# Mutating a nanobody against an archaeal lipoate–protein ligase

The nanobody covers a mixed surface on its target, an archaeal lipoate–protein ligase, whose sequence here may represent a single domain. The site includes β-strands that carry aromatic, aliphatic and charged side chains, the loops next to them, and the acidic face of a helix.

Target sequence: MKKEVTTKKAGGKLLRVKVDYTGDTINNVVLGGDFFMHPEEKIEELENSLKNTKVADVKKRVYEVVDGVVLYGVDADTIVESVLEAAK

Starting nanobody: QVQLQESGGGLVQAGGSLRLSCAASERTDGVKLYGWFRQGPGKEREFAAAISRSDGSTYYADSVKGRFTISRDNDKNTVYLQMNSLKPDDTAVYYCAAFTLVYDPETGFGRQYVYWGQGTQVTVSS

Backbone model:
């Protein structure tokens, strides 16, 4: 299954998430939108960390990757919620 | 392509002030956010401050909040970092950054791309 979610929290920037999933397993995730991360390679690291990951583990994986990461326009909880919503 | 040139670095006593400038090229249409980052001796490059091009919102690292002020001159494509109450720990090469979005046809999304300046040295003596 492939689904896309677009999220914009009040005071935030646009977040787009594409998820390819099978049952409760995420096969691949792509993040885009008007937000930024630094270091910039963390976007790819986050996408890679969620490959072949159980839906139940998404929050843990996201928090592990973004620890110490500068996020502009989005927060870790919004990323988690958007990935989980796209995987429904 | 955005080109960035920092200036205003130098040697300053602790407690002093310094103002950094970053001149951006005329081709800034895609820039969404300007930032200042710094890399101290033996440390990784870290975020200091950022300013949104669209609405002027500012963001600061906790280590500089209240002491540093980022601003932008709308007419000159120039970004400034006013640094007050400087400490020896502020010693670093300071980099200007321009954050853009580049459309990626494989994903259908804009993806961030960052242009960096060459850096300017700030040294704070005790």
């Amino acid at each position: 299954m492939k689904k896309e979610v677009t999220t914009k929290k009040a005071g935030g920037k646009l977040l787009r998430v594409k998820v390819d999933y099978t049952g409760d397993t995420i096969n691949n995730v792509v993040l885009g939108g008007d937000f930024f991360m630094h270091p910039e390679e963390k976007i790819e690291e986050l996408e890679n960390s969620l490959k072949n990951t159980k839906v139940a583990d998404v929050k843990k994986r996201v928090y592990e990757v973004v620890d110490g990461v500068v996020l502009y326009g989005v927060d870790a909880d919004t990323i988690v919620e958007s990935v989980l919503e796209a995987a429904k | 392509q955005v080109q960035l040139q920092e200036s205003g670095g130098g040697l300053v006593q602790a407690g002093g002030s310094l103002r950094l400038s970053c001149a951006a090229s005329e081709r800034t249409d895609g820039v969404k956010l300007y930032g200042w980052f710094r890399q101290g001796p033996g440390k990784e490059r870290e975020f200091a401050a950022a300013i949104s091009r669209s609405d002027g919102s500012t963001y600061y690292a906790d280590s500089v909040k209240g002491r540093f002020t980022i601003s932008r001159d709308n007419d000159k494509n120039t970004v400034y970092l006013q640094m007050n109450s400087l400490k020896p720990d502020d010693t670093a090469v300071y980099y200007c950054a321009a954050f853009t979005l580049v459309y990626d046809p494989e994903t259908g999304f804009g993806r961030q791309y960052v242009y960096w300046g060459q850096g300017t040295q700030v040294t704070v003596s005790s």

Every structure, and every gain, loss or lack of change in binding, is a computed estimate rather than a measurement. Residues are numbered sequentially along each chain, without an antibody numbering scheme.

In the starting model, the nanobody's third complementarity-determining region (CDR3) supplies much of the interface. Its Phe109 lies across the target's strands, its Arg111 pairs with target Glu47 on the helix, and its Phe99, Leu101 and Gln112 gather around target Phe36. CDR1 also meets target Phe36, while CDR2 reaches target Tyr72.

All mutations are in the nanobody. Each variant is compared with its parent, the best design up to that point.

## Thr100 to Val

Mutating Thr100 to Val in CDR3 reduces predicted binding. The threonine only grazes target Phe36, yet the variant cannot be placed reliably on the target. Valine has a similar shape but lacks the hydroxyl, which might support the loop's conformation; the interface contacts alone do not explain the loss.

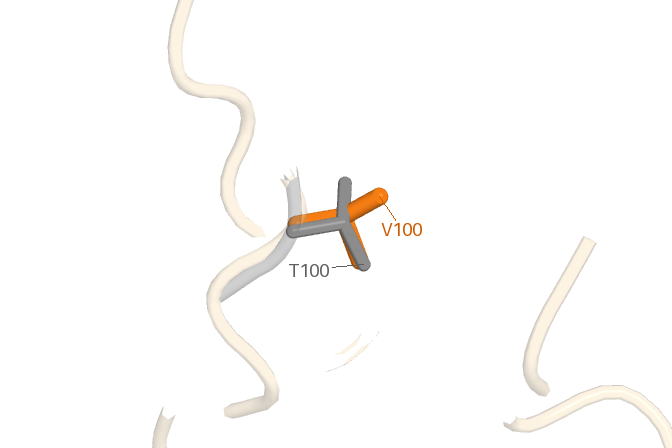
Thr100 to Val, with no target residue near enough to draw; close-ups show the old side chain in gray, the new one in orange and target residues in blue. Only one of the repeated predictions is pictured each time, with dashes for its possible hydrogen bonds; some don't hold up in repeat predictions, and the text doesn't count them.

## Arg111 to Lys

With Arg111 changed to Lys, predicted binding is greatly reduced. The parent's arginine forms a salt bridge with target Glu47, whereas the variant has no dependable bound model. Lysine keeps the positive charge, so in this parent the longer reach or broader hydrogen bonding of arginine may matter.

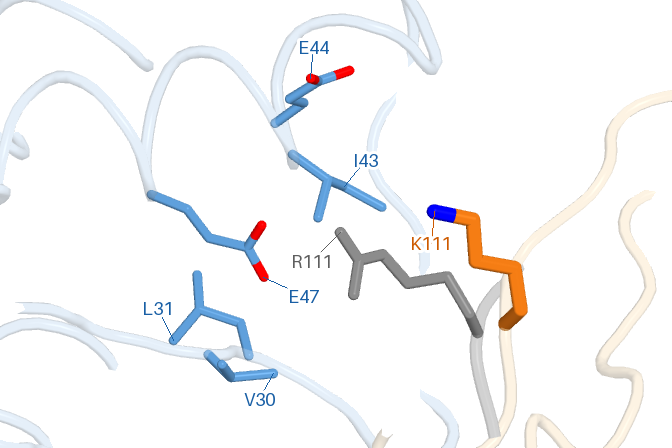
Arg111 to Lys, with target Val30, Leu31, Ile43, Glu44 and Glu47.

## Phe109 to Leu and Gln112 to Arg

Combining Phe109 to Leu with Gln112 to Arg sharply reduces predicted binding. In the parent, Phe109 rests against target Glu4, Arg16, Lys18 and Val30 through Gly32. Gln112 contacts target Phe36 and Ile43 and hydrogen-bonds to the backbone of target Met37. The variant's position is uncertain, and either the missing ring or the added charge could be responsible.

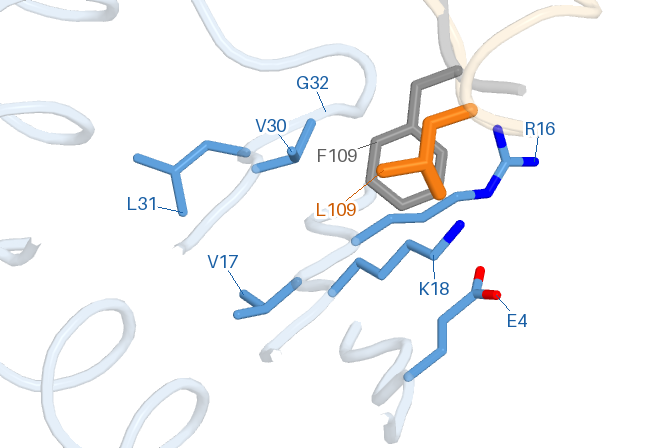
Phe109 to Leu, with target Glu4, Arg16 through Lys18 and Val30 through Gly32.

## Phe109 to Gln and Gln112 to Trp

Predicted binding is reduced when Phe109 to Gln accompanies Gln112 to Trp. The first mutation replaces a flat hydrophobic face with a flexible amide, and the second puts a bulky ring where an amide bonded to the target backbone. Both are plausible costs, but no trustworthy complex emerges to show what either new residue does.

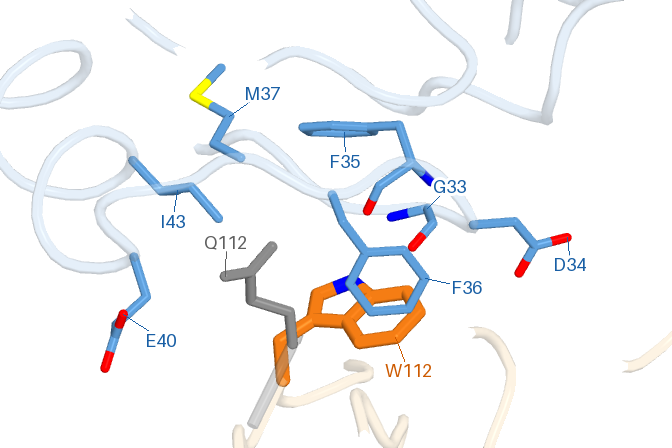
Gln112 to Trp, with the variant overlaid on the parent's pose, near target Gly33 through Met37, Glu40 and Ile43.

## Phe109 to Asn

On its own, Phe109 to Asn reduces predicted binding, and the variant finds no well-defined placement. This result isolates position 109. A phenyl ring can cover both target Val30 and the hydrocarbon stems of target Arg16 and Lys18, and asparagine is probably too small and polar to do the same.

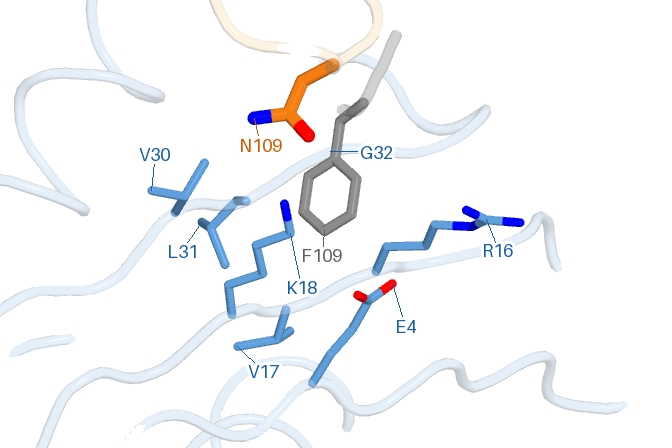
Phe109 to Asn, superimposed on the parent's pose, among target residues including Arg16, Lys18 and Val30.

## Ser52 to Glu and Arg111 to Tyr

The pair Ser52 to Glu and Arg111 to Tyr greatly reduces predicted binding. In the parent, Ser52 of CDR2 hydrogen-bonds to target Tyr72, and Arg111 offsets the charge of target Glu47. Tyrosine cannot form that salt bridge, and glutamate brings more bulk and a negative charge to CDR2. Either could contribute, although the variant's binding geometry is unresolved.

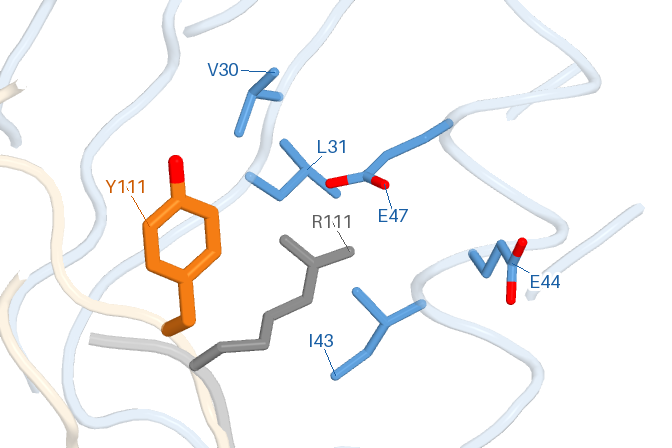
Arg111 to Tyr, beside target Val30, Leu31, Ile43, Glu44 and Glu47.

## Ser52 to Gly and Thr107 to Ser

Ser52 to Gly with Thr107 to Ser leaves predicted binding essentially unchanged. Glycine gives up the hydrogen bond to target Tyr72. In CDR3, Ser107 keeps the backbone hydrogen bond to target Lys18 but, lacking threonine's methyl group, no longer leans on target Val30. A new salt bridge between nanobody Asp55 and target Lys13 may offset these losses. The starting design remains the parent.

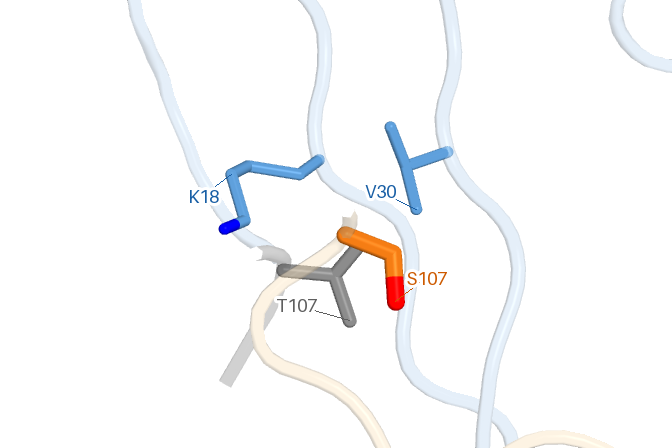
Thr107 to Ser, with target Lys18 and Val30.

## Tyr113 to Lys

Mutating Tyr113 to Lys in CDR3 improves predicted binding. The tyrosine has no persistent contact with the target, and the lysine only brushes target Glu40. Nearby, nanobody Arg111 gains a hydrogen bond to the backbone of target Leu31. The benefit may come from attraction to the acidic helix or from a small adjustment of the loop. This variant becomes the parent.

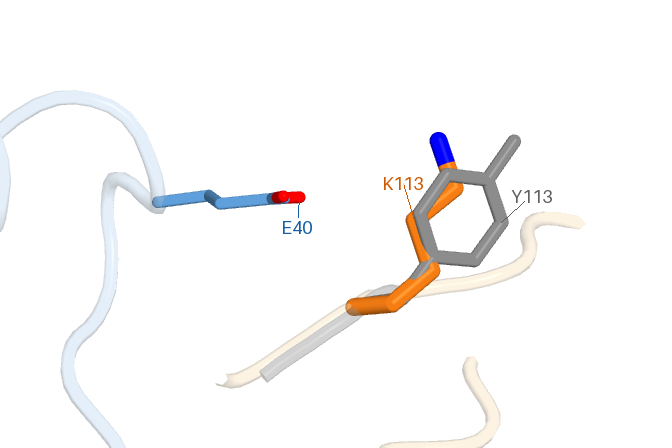
Tyr113 to Lys, with target Glu40.

## Arg111 to Lys in the Lys113 parent

In the new parent, Arg111 to Lys reduces predicted binding. Lysine preserves the salt bridge to target Glu47 but loses arginine's contact with target Ile43 and its hydrogen bond to the backbone of target Leu31. Charge thus seems to be only part of the job of this position, which also links the target's helix and strand.

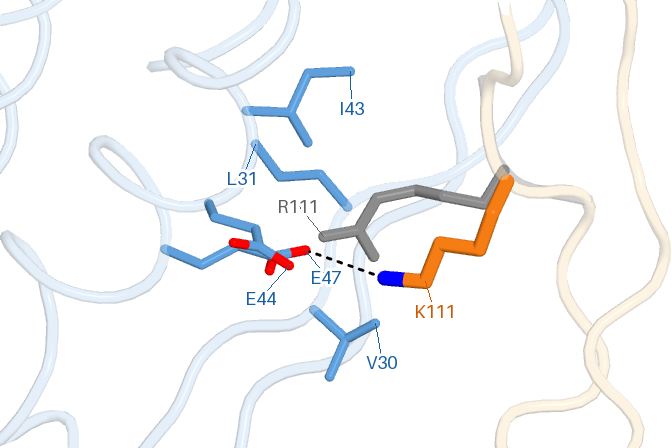
Arg111 to Lys, shown with target residues including Leu31, Ile43 and Glu47.

## Phe109 to Asp

Predicted binding is reduced by Phe109 to Asp. The aspartate forms a salt bridge with target Arg16 and still meets target Gly32, but the ring's contacts with target Glu4, Val17, Lys18, Val30 and Leu31 disappear. Although the patch contains basic residues, an ion pair appears to be a poor exchange for broad packing.

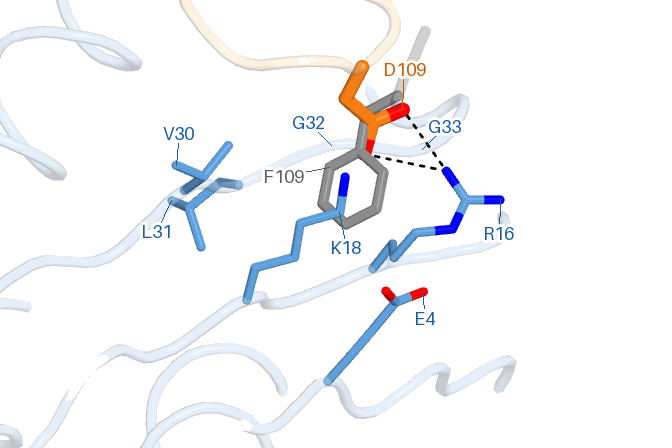
Phe109 to Asp, with target Glu4, Arg16, Lys18 and Val30 through Gly33.

## Tyr59 to Trp and Leu101 to His

After Tyr59 to Trp and Leu101 to His, predicted binding is about the same. Trp59 in CDR2 sits against target Tyr72, as the tyrosine did. His101 retains leucine's contacts with target Asp34 and Phe36 and hydrogen-bonds to the backbone of target Gly33 and Phe35. However, nanobody Arg111 and Val114 lose touch with target Ile43 and Glu40, respectively, perhaps cancelling any gain. Neither mutation is kept.

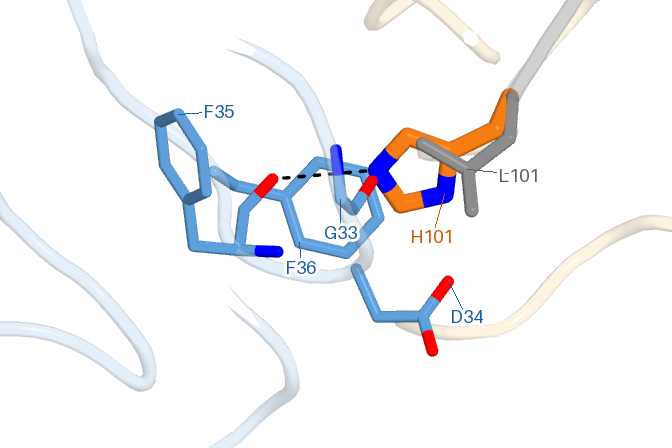
Leu101 to His, with target Gly33, Asp34, Phe35 and Phe36.

## Ser52 to Gly and Phe99 to Val

Pairing Ser52 to Gly with Phe99 to Val makes no appreciable difference to predicted binding. Ser52 has only marginal contacts in this parent, so glycine has little to lose, and Val99 still reaches target Phe36. Nanobody Lys32 and Leu101 leave that ring while framework Phe37 joins it. In CDR2, Asp55 pairs with target Lys13 and Ser57 hydrogen-bonds to target Tyr72. The interface seems to absorb the smaller side chains by redistributing contacts, and the parent is retained.

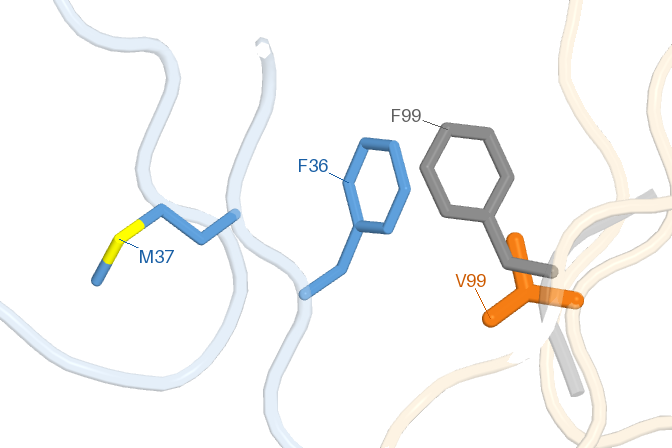
Phe99 to Val, with target Phe36 and Met37.

## Ser52 to Tyr and Gln112 to Met

Together, Ser52 to Tyr and Gln112 to Met improve predicted binding. Where serine only skimmed target Lys13 and Tyr72, tyrosine lies against Lys13 and hydrogen-bonds to the backbone of target Asp34 and Phe36. Met112 settles beside target Asp34, giving up glutamine's contacts with target Phe36, Met37 and Ile43.

Elsewhere, nanobody Phe47, Asp55 and Phe99 gain contacts with target Phe36, Lys13 and Glu40, respectively, while nanobody Lys32, Leu33 and Leu101 lose some packing. Tyrosine's ability to carry a hydroxyl out to the target backbone is an attractive explanation, but the effects of the two mutations cannot be separated. Both pass into the new parent.

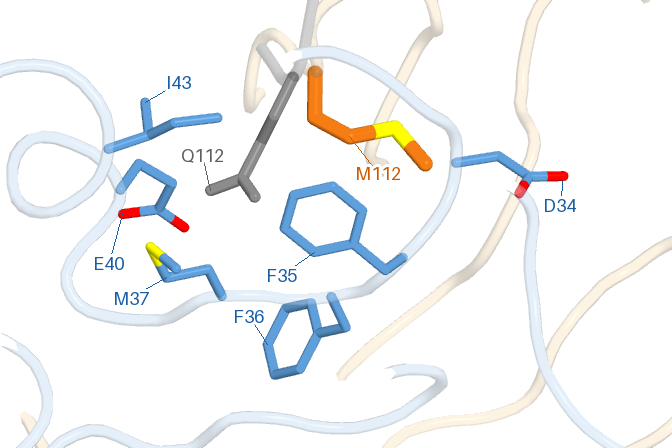
Gln112 to Met, with target Asp34 through Met37, Glu40 and Ile43.

## Phe99 to Tyr and Arg111 to Lys

Predicted binding is greatly improved by Phe99 to Tyr combined with Arg111 to Lys. Tyr99 stays against target Phe36 but leaves target Glu40. Lys111 now reproduces arginine's interactions with target Leu31, Ile43 and Glu47 and adds contact with target Glu44. Nanobody Leu101 gains contact with target Asp34, and nanobody Phe109 parts from target Gly32.

Lysine alone reduced predicted binding in earlier parents, which suggests that its fit depends on its surroundings, perhaps on Tyr52, Met112 or the accompanying Tyr99. The gain belongs to the pair, and both mutations are carried forward.

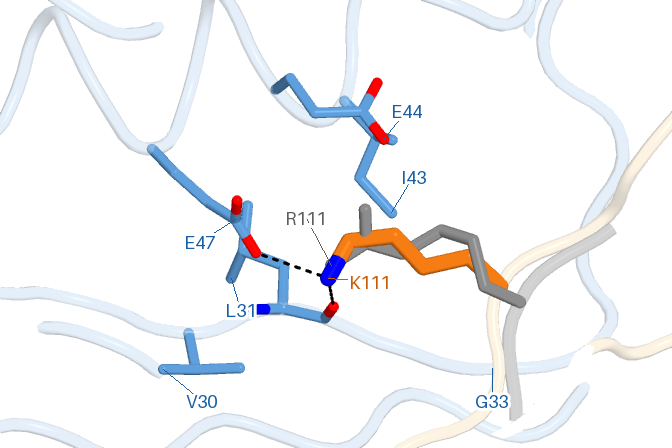
Arg111 to Lys, with target Val30, Leu31, Gly33, Ile43, Glu44 and Glu47.

## Tyr52 to Trp and Lys111 to Arg

Introducing Tyr52 to Trp and Lys111 to Arg reduces predicted binding. Tryptophan contacts target Lys13, Phe35 and Phe36 but does not make tyrosine's hydrogen bonds to the target backbone. Arginine keeps lysine's interactions except the one with target Glu44. The salt bridge from nanobody Asp55 to target Lys13 also goes, as does the backbone hydrogen bond from nanobody Tyr60 to target Tyr72. Lost polar contacts around CDR2 may explain the result, though position 111 could share in it.

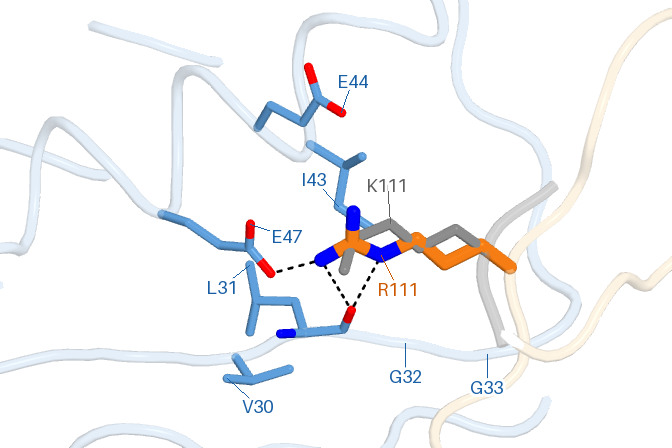
Lys111 to Arg, with target Val30 through Gly33, Ile43, Glu44 and Glu47.

## Phe109 to Leu and Gly110 to His

The neighbouring mutations Phe109 to Leu and Gly110 to His strongly reduce predicted binding. Leucine covers much of the same patch and touches target Gly32, but misses target Glu4 and Val17. His110 keeps glycine's main-chain hydrogen bond to the backbone of target Gly33.

Along CDR3, Thr107 gains a backbone hydrogen bond to target Lys18, Gly108 loses one to target Arg16, and Lys111 releases target Leu31 and Ile43. The loop appears to sit differently, which either mutation might cause.

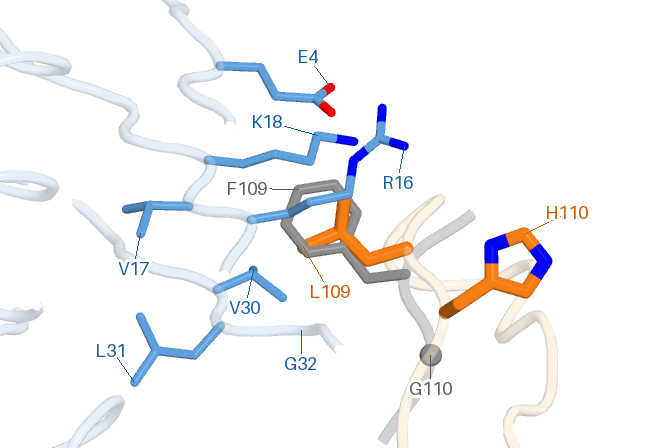
Phe109 to Leu and Gly110 to His, with target Glu4, Arg16 through Lys18 and Val30 through Gly32.

## Leu33 to Phe and Gly110 to Ser

With Leu33 to Phe and Gly110 to Ser, predicted binding is greatly reduced. In CDR1, Phe33 reaches target Phe35 as well as the Phe36 that leucine touched. Ser110 loses the main-chain hydrogen bond and only grazes target Gly32 and Gly33. Nanobody Tyr52 and Gly108 lose hydrogen bonds to target Phe36 and Arg16, respectively, and Lys111 leaves target Ile43, although Thr107 gains a bond to target Lys18.

Both replacements of Gly110 come with similar changes along the loop, suggesting that a side chain fits poorly there, but neither is tested alone.

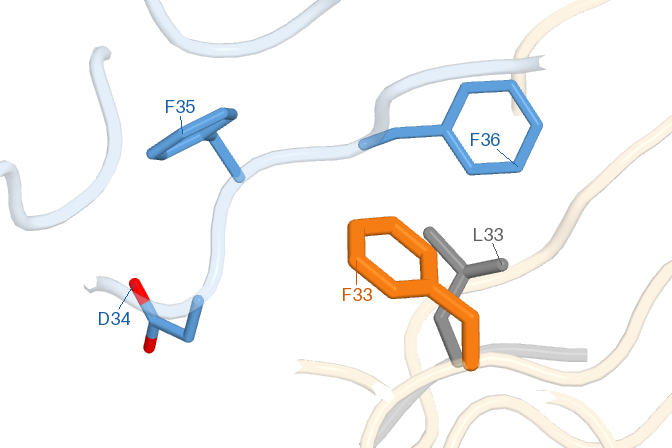
Leu33 to Phe, with target Asp34, Phe35 and Phe36.

## Asp29 to Phe

Changing Asp29 to Phe in CDR1 leaves predicted binding effectively unchanged. Neither side chain makes lasting contact with the target, which probably explains why so large a chemical change matters so little. The mutation is not adopted.

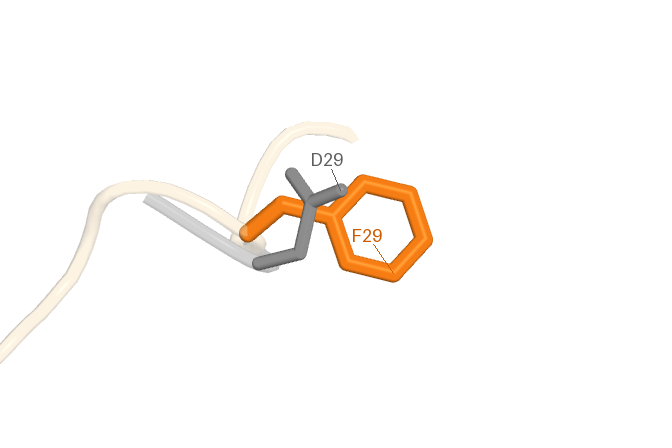
Asp29 to Phe, with no target residue close enough to be shown.

## The resulting design

The best design overall carries Ser52 to Tyr, Phe99 to Tyr, Arg111 to Lys, Gln112 to Met and Tyr113 to Lys. Its predicted binding is greatly improved over that of the starting nanobody, and its interface is modelled with confidence.

Final nanobody: QVQLQESGGGLVQAGGSLRLSCAASERTDGVKLYGWFRQGPGKEREFAAAIYRSDGSTYYADSVKGRFTISRDNDKNTVYLQMNSLKPDDTAVYYCAAYTLVYDPETGFGKMKVYWGQGTQVTVSS

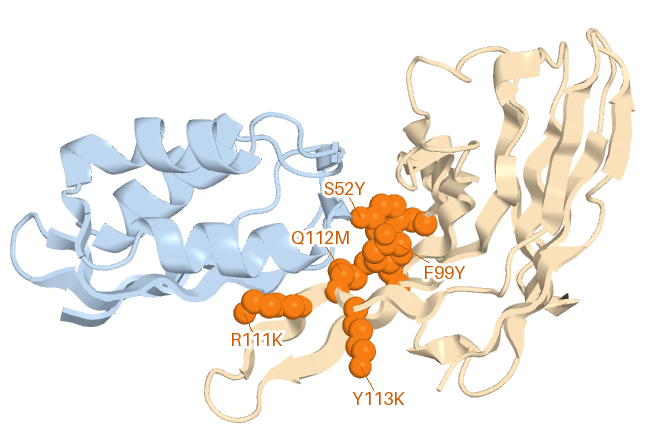
The whole final complex, with the target in pale blue, the nanobody in pale orange and the side chains that differ from the start as orange spheres.

## What the target wants from a binder

The predictions favor a CDR3 that lies closely along the target's strands. Nanobody Phe109 spreads its ring over the patch around target Arg16, Lys18 and Val30, while the flanking Gly108 and Gly110 supply backbone hydrogen bonds. Position 111 is best served by a positive side chain that reaches target Glu47, Ile43 and the backbone of Leu31 together. Arginine does this in an earlier parent, and lysine does so alongside Tyr52, Tyr99 and Met112. At position 113, near the acidic helix, lysine is preferred to tyrosine.

The models also favor hydrophobic and aromatic side chains around target Phe36, provided by nanobody Leu33, Phe37, Phe47 and Tyr99. In CDR2, the favored arrangement has Tyr52 bonding to the target backbone, Asp55 pairing with target Lys13, and an aromatic residue at position 59 against target Tyr72. The support for Tyr52 with Met112, and for Tyr99 with Lys111, applies to each pair jointly.

The predictions argue against small polar or acidic residues at position 109 and against valine at position 100. Less directly, since the evidence comes from double mutations, they disfavor leucine at 109, a side chain at 110 and loss of charge at 111. Even the exchange of arginine and lysine at 111 is best judged afresh in each parent.